# Tuning a nanobody against ZapA

The target is the bacterial cell division protein ZapA: MKQSHLVTVLGREISVRSSAPVERVREIEGFVNARLREIGSALKSGDAQLVLALALLNTAEELLELRAAGERGASLDDRLQGMIARLEKV

The starting nanobody, numbered sequentially like the target: QVQLQESGGGLVQPGGSLRLSCAASGFLIILAIMRWYRQAPGEEREFVAFIGSVIDITNYADSVKGRFTISRDNGKNTLYLQMNSLKPEDTAVYFCVAKQLFSPDSWGQGTQVTVSS

Computed backbone of the complex, before any changes:
């Protein structure tokens, strides 16, 4: 059953309808705000739009790096299976 | 100017522990993907551990999973590698590597880790 949750990000309130447990919503809200405050403190900046933009860009790069790493792992596994097959012919 | 300075390497007996540090300057490590690589004599550089920037998801080479822990202190702008249950095959020069958004990798000078009885 979907419920309305009031979520605050950098002092801005957002109403979200979701079937997620309240605990999960609070966990995500807490995590996001803690990271954004940490970035804002490190930049010594009160510009929320800048902080959000940098957080989003760096999160996207991190995700793309993880996807690339997963693809490399799969490729390596394929090469190892090919080597095992060749060794079995001996 | 981007600089990475590794420290904490040394000689340790098998089964021992070391904690490596990488002090970063010229950029903020919370806004960089950070990695540890290592290189044994006569071998190519080998990935060891990864910690993401904002989300800080971690990933490890299979050879070190369960024994090594990557972490960082954003307030001190310092990356760490806790190495437990060390084995002779962990002997290498360990490098701190930073990837800033839209930039090429930056490499430290490395710190020697030697695991020998």
């Amino acid at each position: 059953m979907k419920q309305s949750h009031l979520v605050t990000v950098l002092g801005r309130e957002i109403s979200v309808r979701s079937s997620a447990p309240v605990e999960r919503v609070r966990e995500i809200e807490g995590f996001v705000n803690a990271r954004l405050r940490e970035i804002g403190s490190a930049l010594k900046s009160g510009d929320a739009q800048l902080v959000l933009a940098l957080a989003l860009l760096n999160t996207a790069e991190e995700l793309l790096e993880l996807r690339a790493a997963g693809e490399r792992g799969a490729s390596l596994d394929d090469r190892l299976q090919g080597m095992i097959a060749r060794l079995e012919k001996v | 100017q981007v600089q990475l300075q590794e420290s904490g390497g040394g000689l340790v007996q098998p089964g021992g522990s070391l904690r490596l540090s990488c002090a970063a300057s010229g950029f903020l490590i919370i806004l960089a993907i950070m990695r540890w690589y290592r290189q044994a004599p006569g071998e190519e550089r080998e990935f060891v551990a990864f910690i993401g920037s904002v989300i800080d998801i971690t990933n490890y080479a299979d050879s070190v999973k369960g024994r090594f822990t990557i972490s960082r202190d954003n307030g001190k702008n310092t990356l760490y590698l806790q190495m437990n249950s060390l084995k002779p095959e962990d002997t290498a020069v360990y490098f701190c590597v930073a990837k800033q958004l839209f930039s090429p990798d930056s490499w430290g000078q490395g710190t020697q880790v030697t695991v020998s009885s």

Every structure and binding effect here is a computational prediction; nothing was measured experimentally.

## 1. R35E+V54L

Problem: In the starting design, our first baseline, CDR1's Arg35 forms a salt bridge with ZapA's Glu65. CDR2's Val54 rests against ZapA's Arg35 and Ala55, its backbone hydrogen-bonding to that arginine and Glu62. Is R35E+V54L a good or bad idea?

Solution: Bad idea; predicted binding drops sharply, and no reliable complex emerges. Glutamate would repel Glu65 and leucine may crowd its site, but either replacement could be responsible.

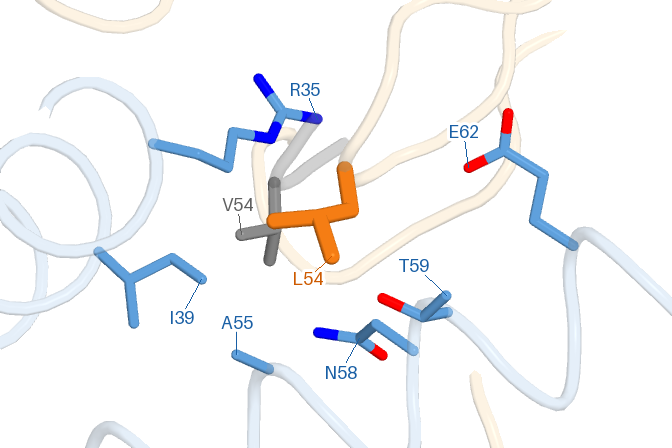
V54L near ZapA's Arg35, Ala55 and Glu62, with the old side chain gray, the new one orange and target residues blue. Only one of the repeated predictions is pictured each time, with dashes for its possible hydrogen bonds; the description keeps to bonds found in a majority of the models.

## 2. I55L+I57L

Problem: In CDR2, Ile55 contacts ZapA's Phe31, Thr59 and Glu62, while Ile57 leans on Leu66. Both backbones hydrogen-bond to Glu62. Quick check on I55L+I57L: gain, loss or wash?

Solution: A predicted gain, making this the baseline. The leucines keep those contacts, Leu55 also reaches ZapA's Leu63, and the binder's Val54 picks up Asn58. Leucine branches farther from the backbone than isoleucine, which may suit this largely nonpolar patch.

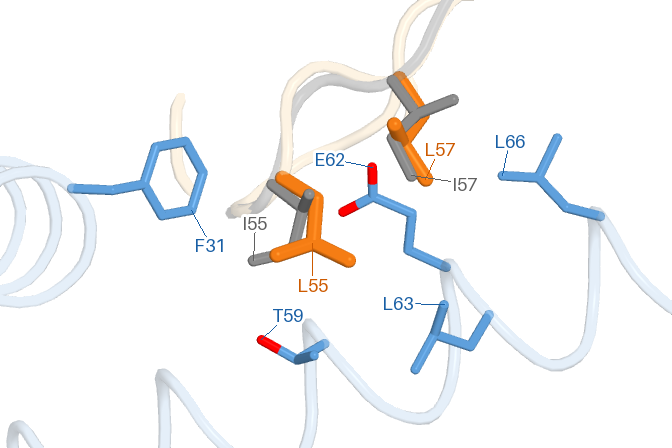
I55L+I57L beside ZapA's Phe31, Thr59, Glu62, Leu63 and Leu66.

## 3. L57V

Problem: The binder's Leu57 covers ZapA's Leu66 and makes a backbone hydrogen bond to Glu62. Does L57V hurt binding?

Solution: No, it is predicted to be essentially neutral, and the baseline stays. Valine only grazes ZapA's Glu62 and Arg86, and the binder's Leu55 loses Phe31 and Leu63. The contacts don't explain why this costs so little.

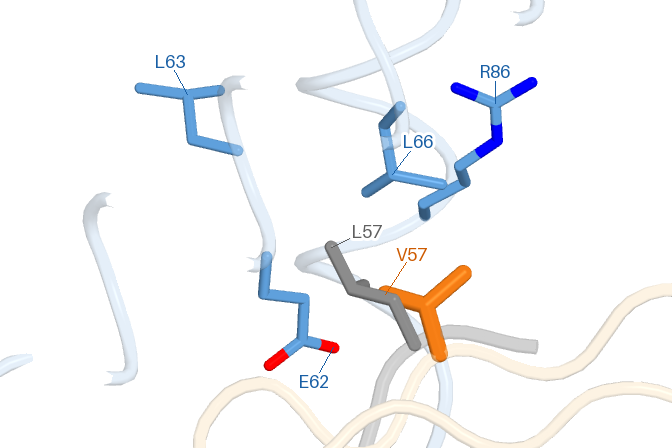
L57V with ZapA's Glu62, Leu63, Leu66 and Arg86.

## 4. I33A+L55A

Problem: CDR1's Ile33 lies against ZapA's Glu61 and Glu65, and CDR2's Leu55 nestles among Phe31, Thr59, Glu62 and Leu63. Would I33A+L55A be a step backward?

Solution: Yes, predicted binding worsens greatly, with no dependable binding geometry. Alanine offers just a methyl group, so both loops probably lose nonpolar contact. Their shares of the loss are unknown.

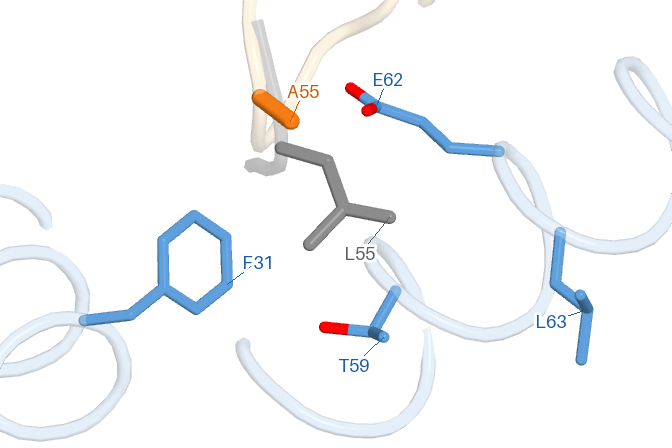
L55A among ZapA's Phe31, Thr59, Glu62 and Leu63.

## 5. D56G

Problem: CDR2's Asp56 makes a salt bridge with ZapA's Arg35 and a backbone hydrogen bond to Glu62. Does D56G help or hurt?

Solution: It helps in the prediction and joins the baseline. The salt bridge goes, while the backbone bond survives. Glycine may let the loop turn more comfortably, and it removes a negative charge near Glu62. Either benefit could outweigh an ion pair.

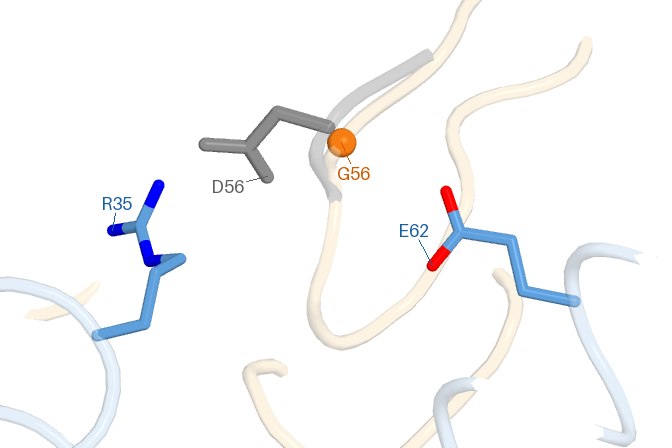
D56G next to ZapA's Arg35 and Glu62.

## 6. A32L+S53N

Problem: CDR1's Ala32 just brushes ZapA's Asn58. CDR2's Ser53 hydrogen-bonds to the backbone of Asn58 and, through its own backbone, to Glu62. Is binding stronger or weaker with A32L+S53N?

Solution: Weaker, as modelled. Asn53 still bonds to both partners, but Leu32 finds no lasting contact. CDR1 rearranges, gaining contacts with ZapA's Ala42 and Glu62 while losing others with Ile39, Leu43 and Leu54. The added bulk may unsettle its fit.

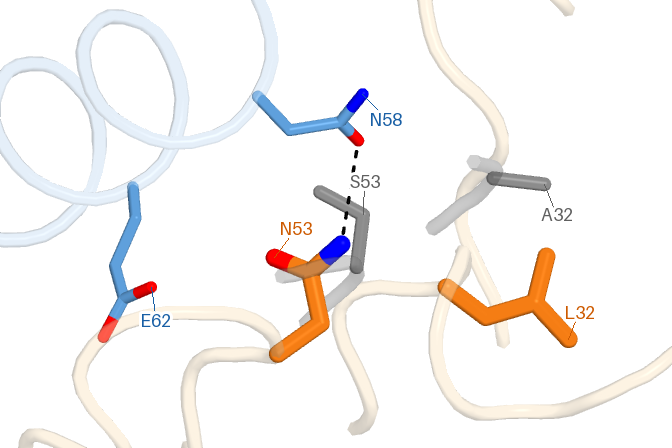
A32L+S53N near ZapA's Asn58 and Glu62.

## 7. G52N+V54I

Problem: In CDR2, Gly52 skims ZapA's Glu62, and Val54 fits against Arg35, Ala55 and Asn58. G52N+V54I: good idea or bad?

Solution: Bad; computed binding falls steeply, and the mutant has no trustworthy placement. Both replacements add atoms where the loop hugs the target, so crowding is plausible, although neither is tested alone.

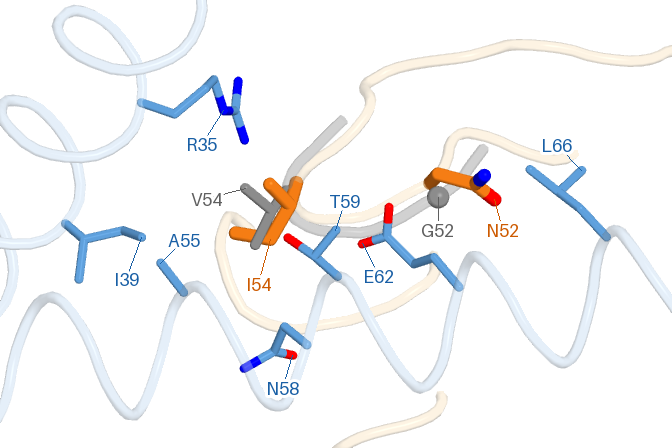
G52N+V54I with ZapA's Arg35, Ala55, Asn58 and Glu62.

## 8. M34L

Problem: CDR1's Met34 has no persistent contact with ZapA. Is M34L a gain, a loss or a wash?

Solution: A predicted wash, so methionine stays. Leucine doesn't engage the target either. This position usually faces a nanobody's core, where a similar hydrophobic residue can often stand in.

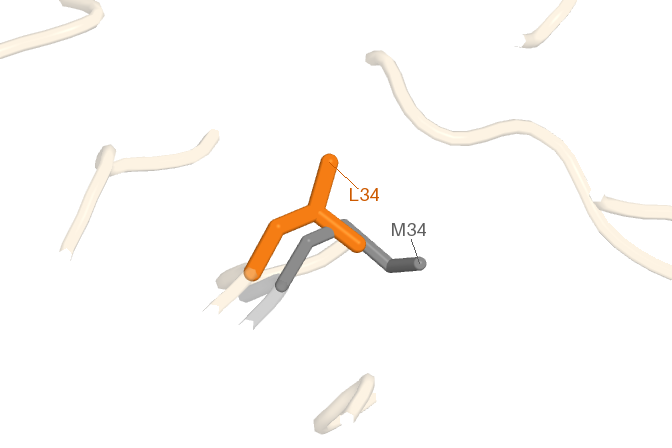
M34L, with no target residue close enough to draw.

## 9. S53K+L101K

Problem: The binder's Ser53 hydrogen-bonds to ZapA's Asn58 and Glu62, and Leu101 in CDR3 sits against ZapA's Leu57 and Glu61. Would S53K+L101K harm binding?

Solution: Yes, predicted binding suffers badly, and no convincing complex forms. Nearby glutamates do not guarantee lysine a good home. It may be too long for serine's spot, or too polar to replace leucine against a hydrophobic neighbor.

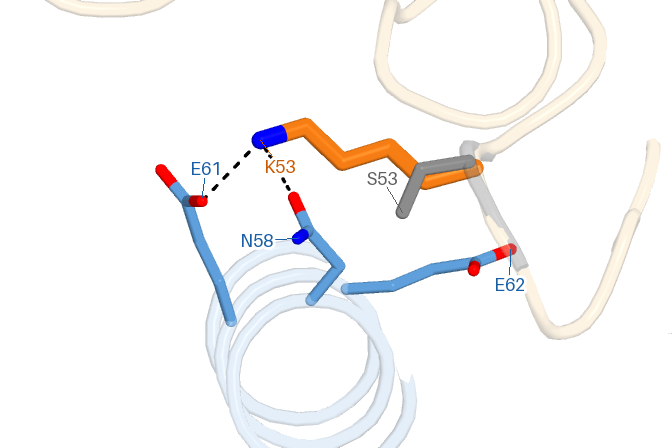
S53K beside ZapA's Asn58, Glu61 and Glu62.

## 10. I30L+F102Y

Problem: CDR1's Ile30 touches ZapA's Glu38 and Ile39, while CDR3's Phe102 makes only glancing contact with Glu61. Is I30L+F102Y a step backward?

Solution: No, the prediction is more like standing still, and the baseline holds. Leu30 keeps the same partners, Tyr102 merely grazes ZapA's Leu57 and Glu61, and the binder's Leu31 loses ZapA's Leu54. Both positions seem to tolerate these close chemical relatives.

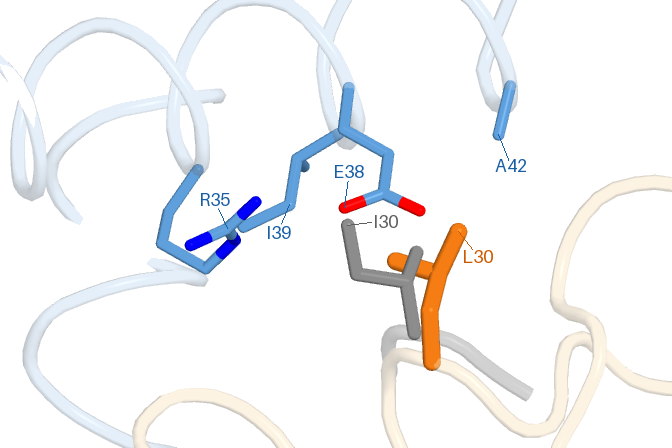
I30L with ZapA's Arg35, Glu38, Ile39 and Ala42.

## 11. V54L+L55T

Problem: The binder's Val54 meets ZapA's Arg35, Ala55 and Asn58, and its neighbor Leu55 occupies the patch around Phe31 and Leu63. Does V54L+L55T help or hurt?

Solution: It hurts predicted binding severely, leaving the docking uncertain. Threonine is shorter and more polar than leucine, so it may cover the patch poorly. V54L also appears in mutant 1, which makes it suspect, but it is never isolated.

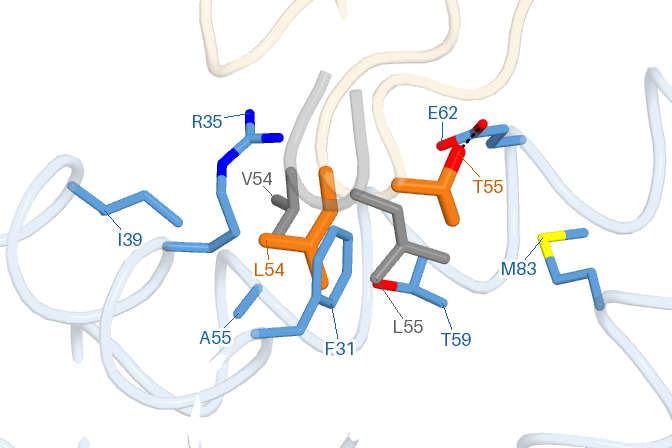
V54L+L55T near ZapA's Phe31, Arg35, Ala55, Thr59 and Glu62.

## 12. L31F+N59D

Problem: CDR1's Leu31 contacts ZapA's Ile39, Leu54 and Asn58; CDR2's Asn59 hardly reaches Leu66. Stronger or weaker with L31F+N59D?

Solution: Predicted binding is weaker. The new phenylalanine trades Asn58 for ZapA's Leu43, and Asp59 forms a salt bridge with Arg79. Meanwhile the binder's Leu28 loses Leu43 and its Val54 loses Ala55. The ring may displace its neighbors, costing more than the ion pair returns.

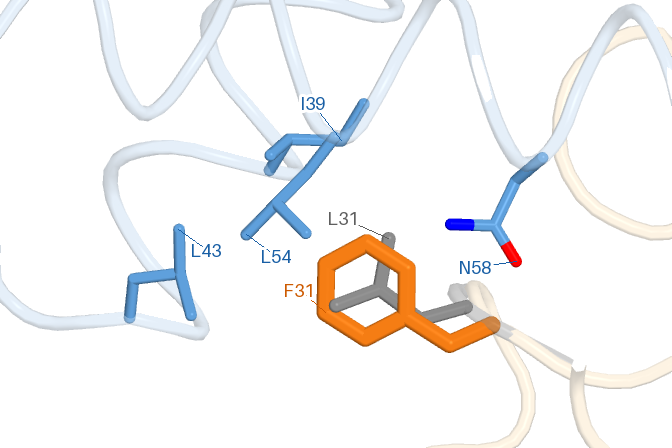
L31F among ZapA's Ile39, Leu43, Leu54 and Asn58.

## 13. L55F

Problem: The binder's Leu55 touches ZapA's Phe31, Thr59, Glu62 and Leu63. Is L55F a good or bad idea?

Solution: A bad one; predicted affinity plunges. Phenylalanine retains Phe31, Thr59 and the backbone bond to Glu62, but no longer fits against Glu62 or Leu63. As a lone replacement, it suggests that this site needs the right shape as well as hydrophobicity.

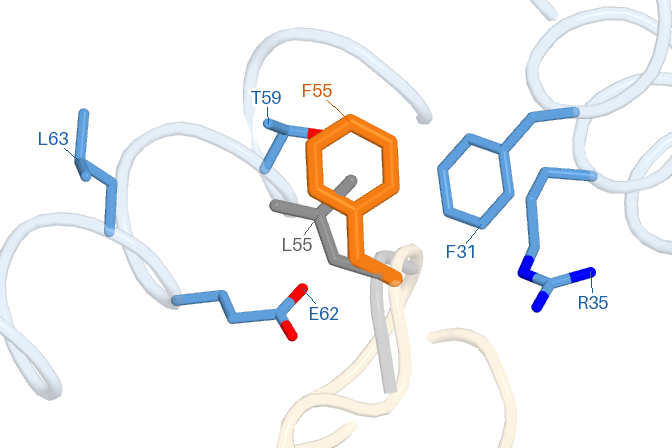
L55F with ZapA's Phe31, Thr59, Glu62 and Leu63.

## 14. I30V+L55E

Problem: The binder's Ile30 rests on ZapA's Glu38 and Ile39, and its Leu55 lies between Phe31 and Glu62. I30V+L55E: gain, loss or wash?

Solution: A large predicted loss, without a credible bound structure. Valine trims only one carbon, whereas glutamate brings a negative charge into nonpolar surroundings beside Glu62. L55E is the likelier cause, though that is unproven.

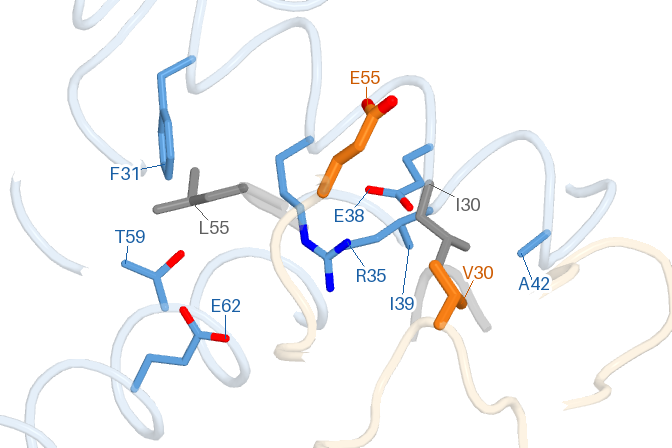
I30V+L55E beside ZapA's Phe31, Glu38, Ile39, Thr59 and Glu62.

## 15. L31E+L57M

Problem: The binder's Leu31 lies against ZapA's Ile39, Leu54 and Asn58, and the binder's Leu57 against Leu66. Does L31E+L57M damage binding?

Solution: Yes, heavily in the prediction, which yields no reliable arrangement. Since position 57 tolerates valine, suspicion falls mainly on L31E. Burying a carboxylate among hydrophobic residues means shedding water with little in return.

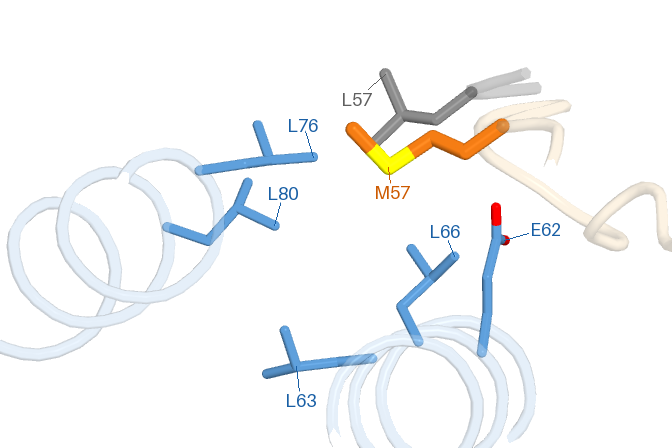
L57M near ZapA's Glu62, Leu63 and Leu66.

## 16. I30N+L55G

Problem: The binder's Ile30 meets ZapA's Glu38 and Ile39, while Leu55 fills the space by Phe31, Thr59 and Leu63. Would I30N+L55G set the binder back?

Solution: Yes, predicted binding is far worse, and the complex is uncertain. Asparagine puts a polar amide by Ile39, and glycine removes a side chain entirely. Both loops probably lose hydrophobic contact.

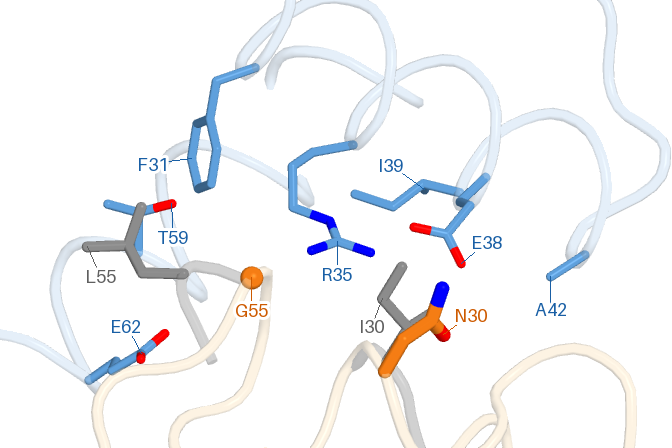
I30N+L55G laid onto the baseline's pose, near ZapA's Phe31, Glu38, Ile39 and Thr59.

## 17. L28P+I33L

Problem: In CDR1, Leu28 touches ZapA's Ala42 and Leu43, and Ile33 touches Glu61 and Glu65. Does L28P+I33L help or hurt?

Solution: It helps computed binding and becomes the baseline. Pro28 keeps only Ala42, but the binder's Leu31 now reaches Leu43, and Leu33 adds Glu62. Proline may steady the loop, or leucine may lie better along the glutamates' carbon stems; the credit belongs to the pair.

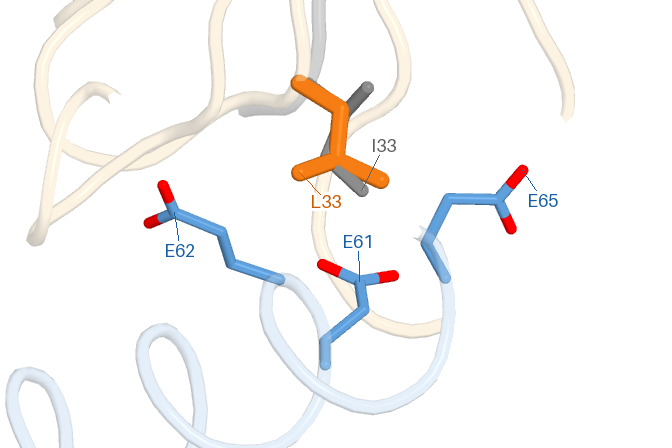
I33L against ZapA's Glu61, Glu62 and Glu65.

## 18. L33I+V54T

Problem: The binder's Leu33 spans ZapA's Glu61, Glu62 and Glu65. Its Val54 contacts Arg35, Ala55, Asn58 and Thr59. Is L33I+V54T stronger or weaker?

Solution: Weaker, by prediction. Ile33 gives up Glu62, and Thr54 keeps only Thr59 and the backbone bond to Glu62. Threonine resembles valine in shape, so its hydroxyl may be unwelcome here, though the reversion at 33 could also explain the drop.

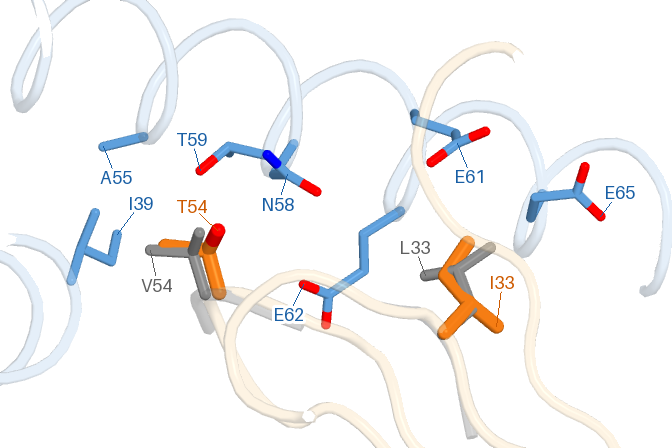
L33I+V54T with ZapA's Ala55, Asn58, Thr59, Glu61, Glu62 and Glu65.

## 19. F50Y+K99R

Problem: CDR2's Phe50 leans on ZapA's Glu65 and Leu66, and CDR3's Lys99 forms a salt bridge with Glu61. Good idea or bad: F50Y+K99R?

Solution: Bad; modelled binding drops. Tyr50 loses Leu66, and Arg99 only brushes Glu61 and Glu65, without the salt bridge. Keeping a ring or a charge apparently does not ensure the same fit.

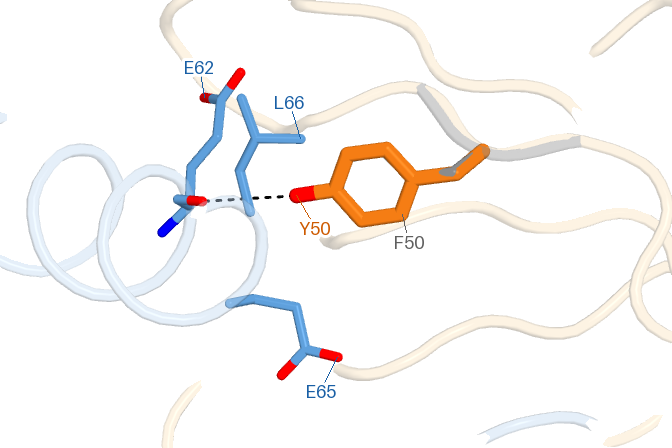
F50Y near ZapA's Glu62, Glu65 and Leu66, with the old binder laid onto the new pose.

## What ZapA wants from a binder

The best design is mutant 17, carrying L28P+I33L+I55L+D56G+I57L. Its predicted binding is far better than the starting design's, with moderate confidence in the interface.

Its sequence is: QVQLQESGGGLVQPGGSLRLSCAASGFPIILALMRWYRQAPGEEREFVAFIGSVLGLTNYADSVKGRFTISRDNGKNTLYLQMNSLKPEDTAVYFCVAKQLFSPDSWGQGTQVTVSS

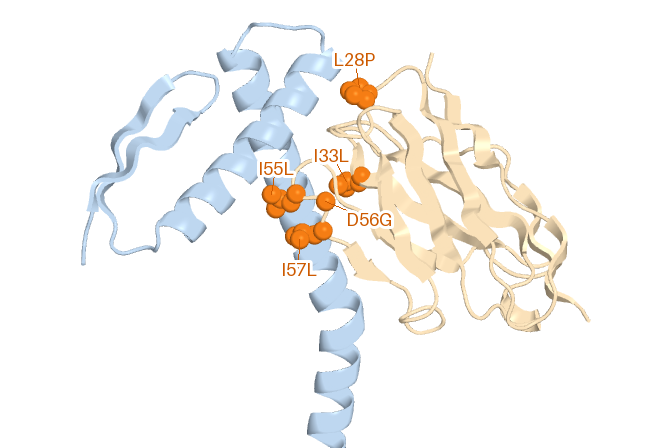
The whole final complex, with ZapA pale blue, the binder pale orange and side chains that differ from the start as orange spheres.

The predictions favor a close, mostly aliphatic fit against ZapA's helices. In CDR2, the binder's Leu55 suits the patch formed by the target's Phe31, Thr59 and Leu63, with compact Val54 beside it. The backbone from Ser53 through Leu57 hydrogen-bonds to ZapA's Glu62, and glycine beats aspartate at 56. Position 57 is more forgiving.

In CDR1, the favored combination sets Pro28, Ile30 and Leu31 along ZapA's Ile39, Ala42 and Leu43, with Leu33 across the glutamates. The binder's Phe50 and Leu101 cover the target's Leu66 and Leu57, respectively. Its Arg35 and Lys99 supply positive charges for Glu65 and Glu61.

The clearest thing to avoid is phenylalanine at binder position 55. Evidence from paired replacements also argues against shrinking or charging 55, enlarging 52 to 54, making 54 polar, placing glutamate at 31 or 35, and putting lysine at 101. Across these predictions, a well-shaped fit appears to matter more than an extra salt bridge.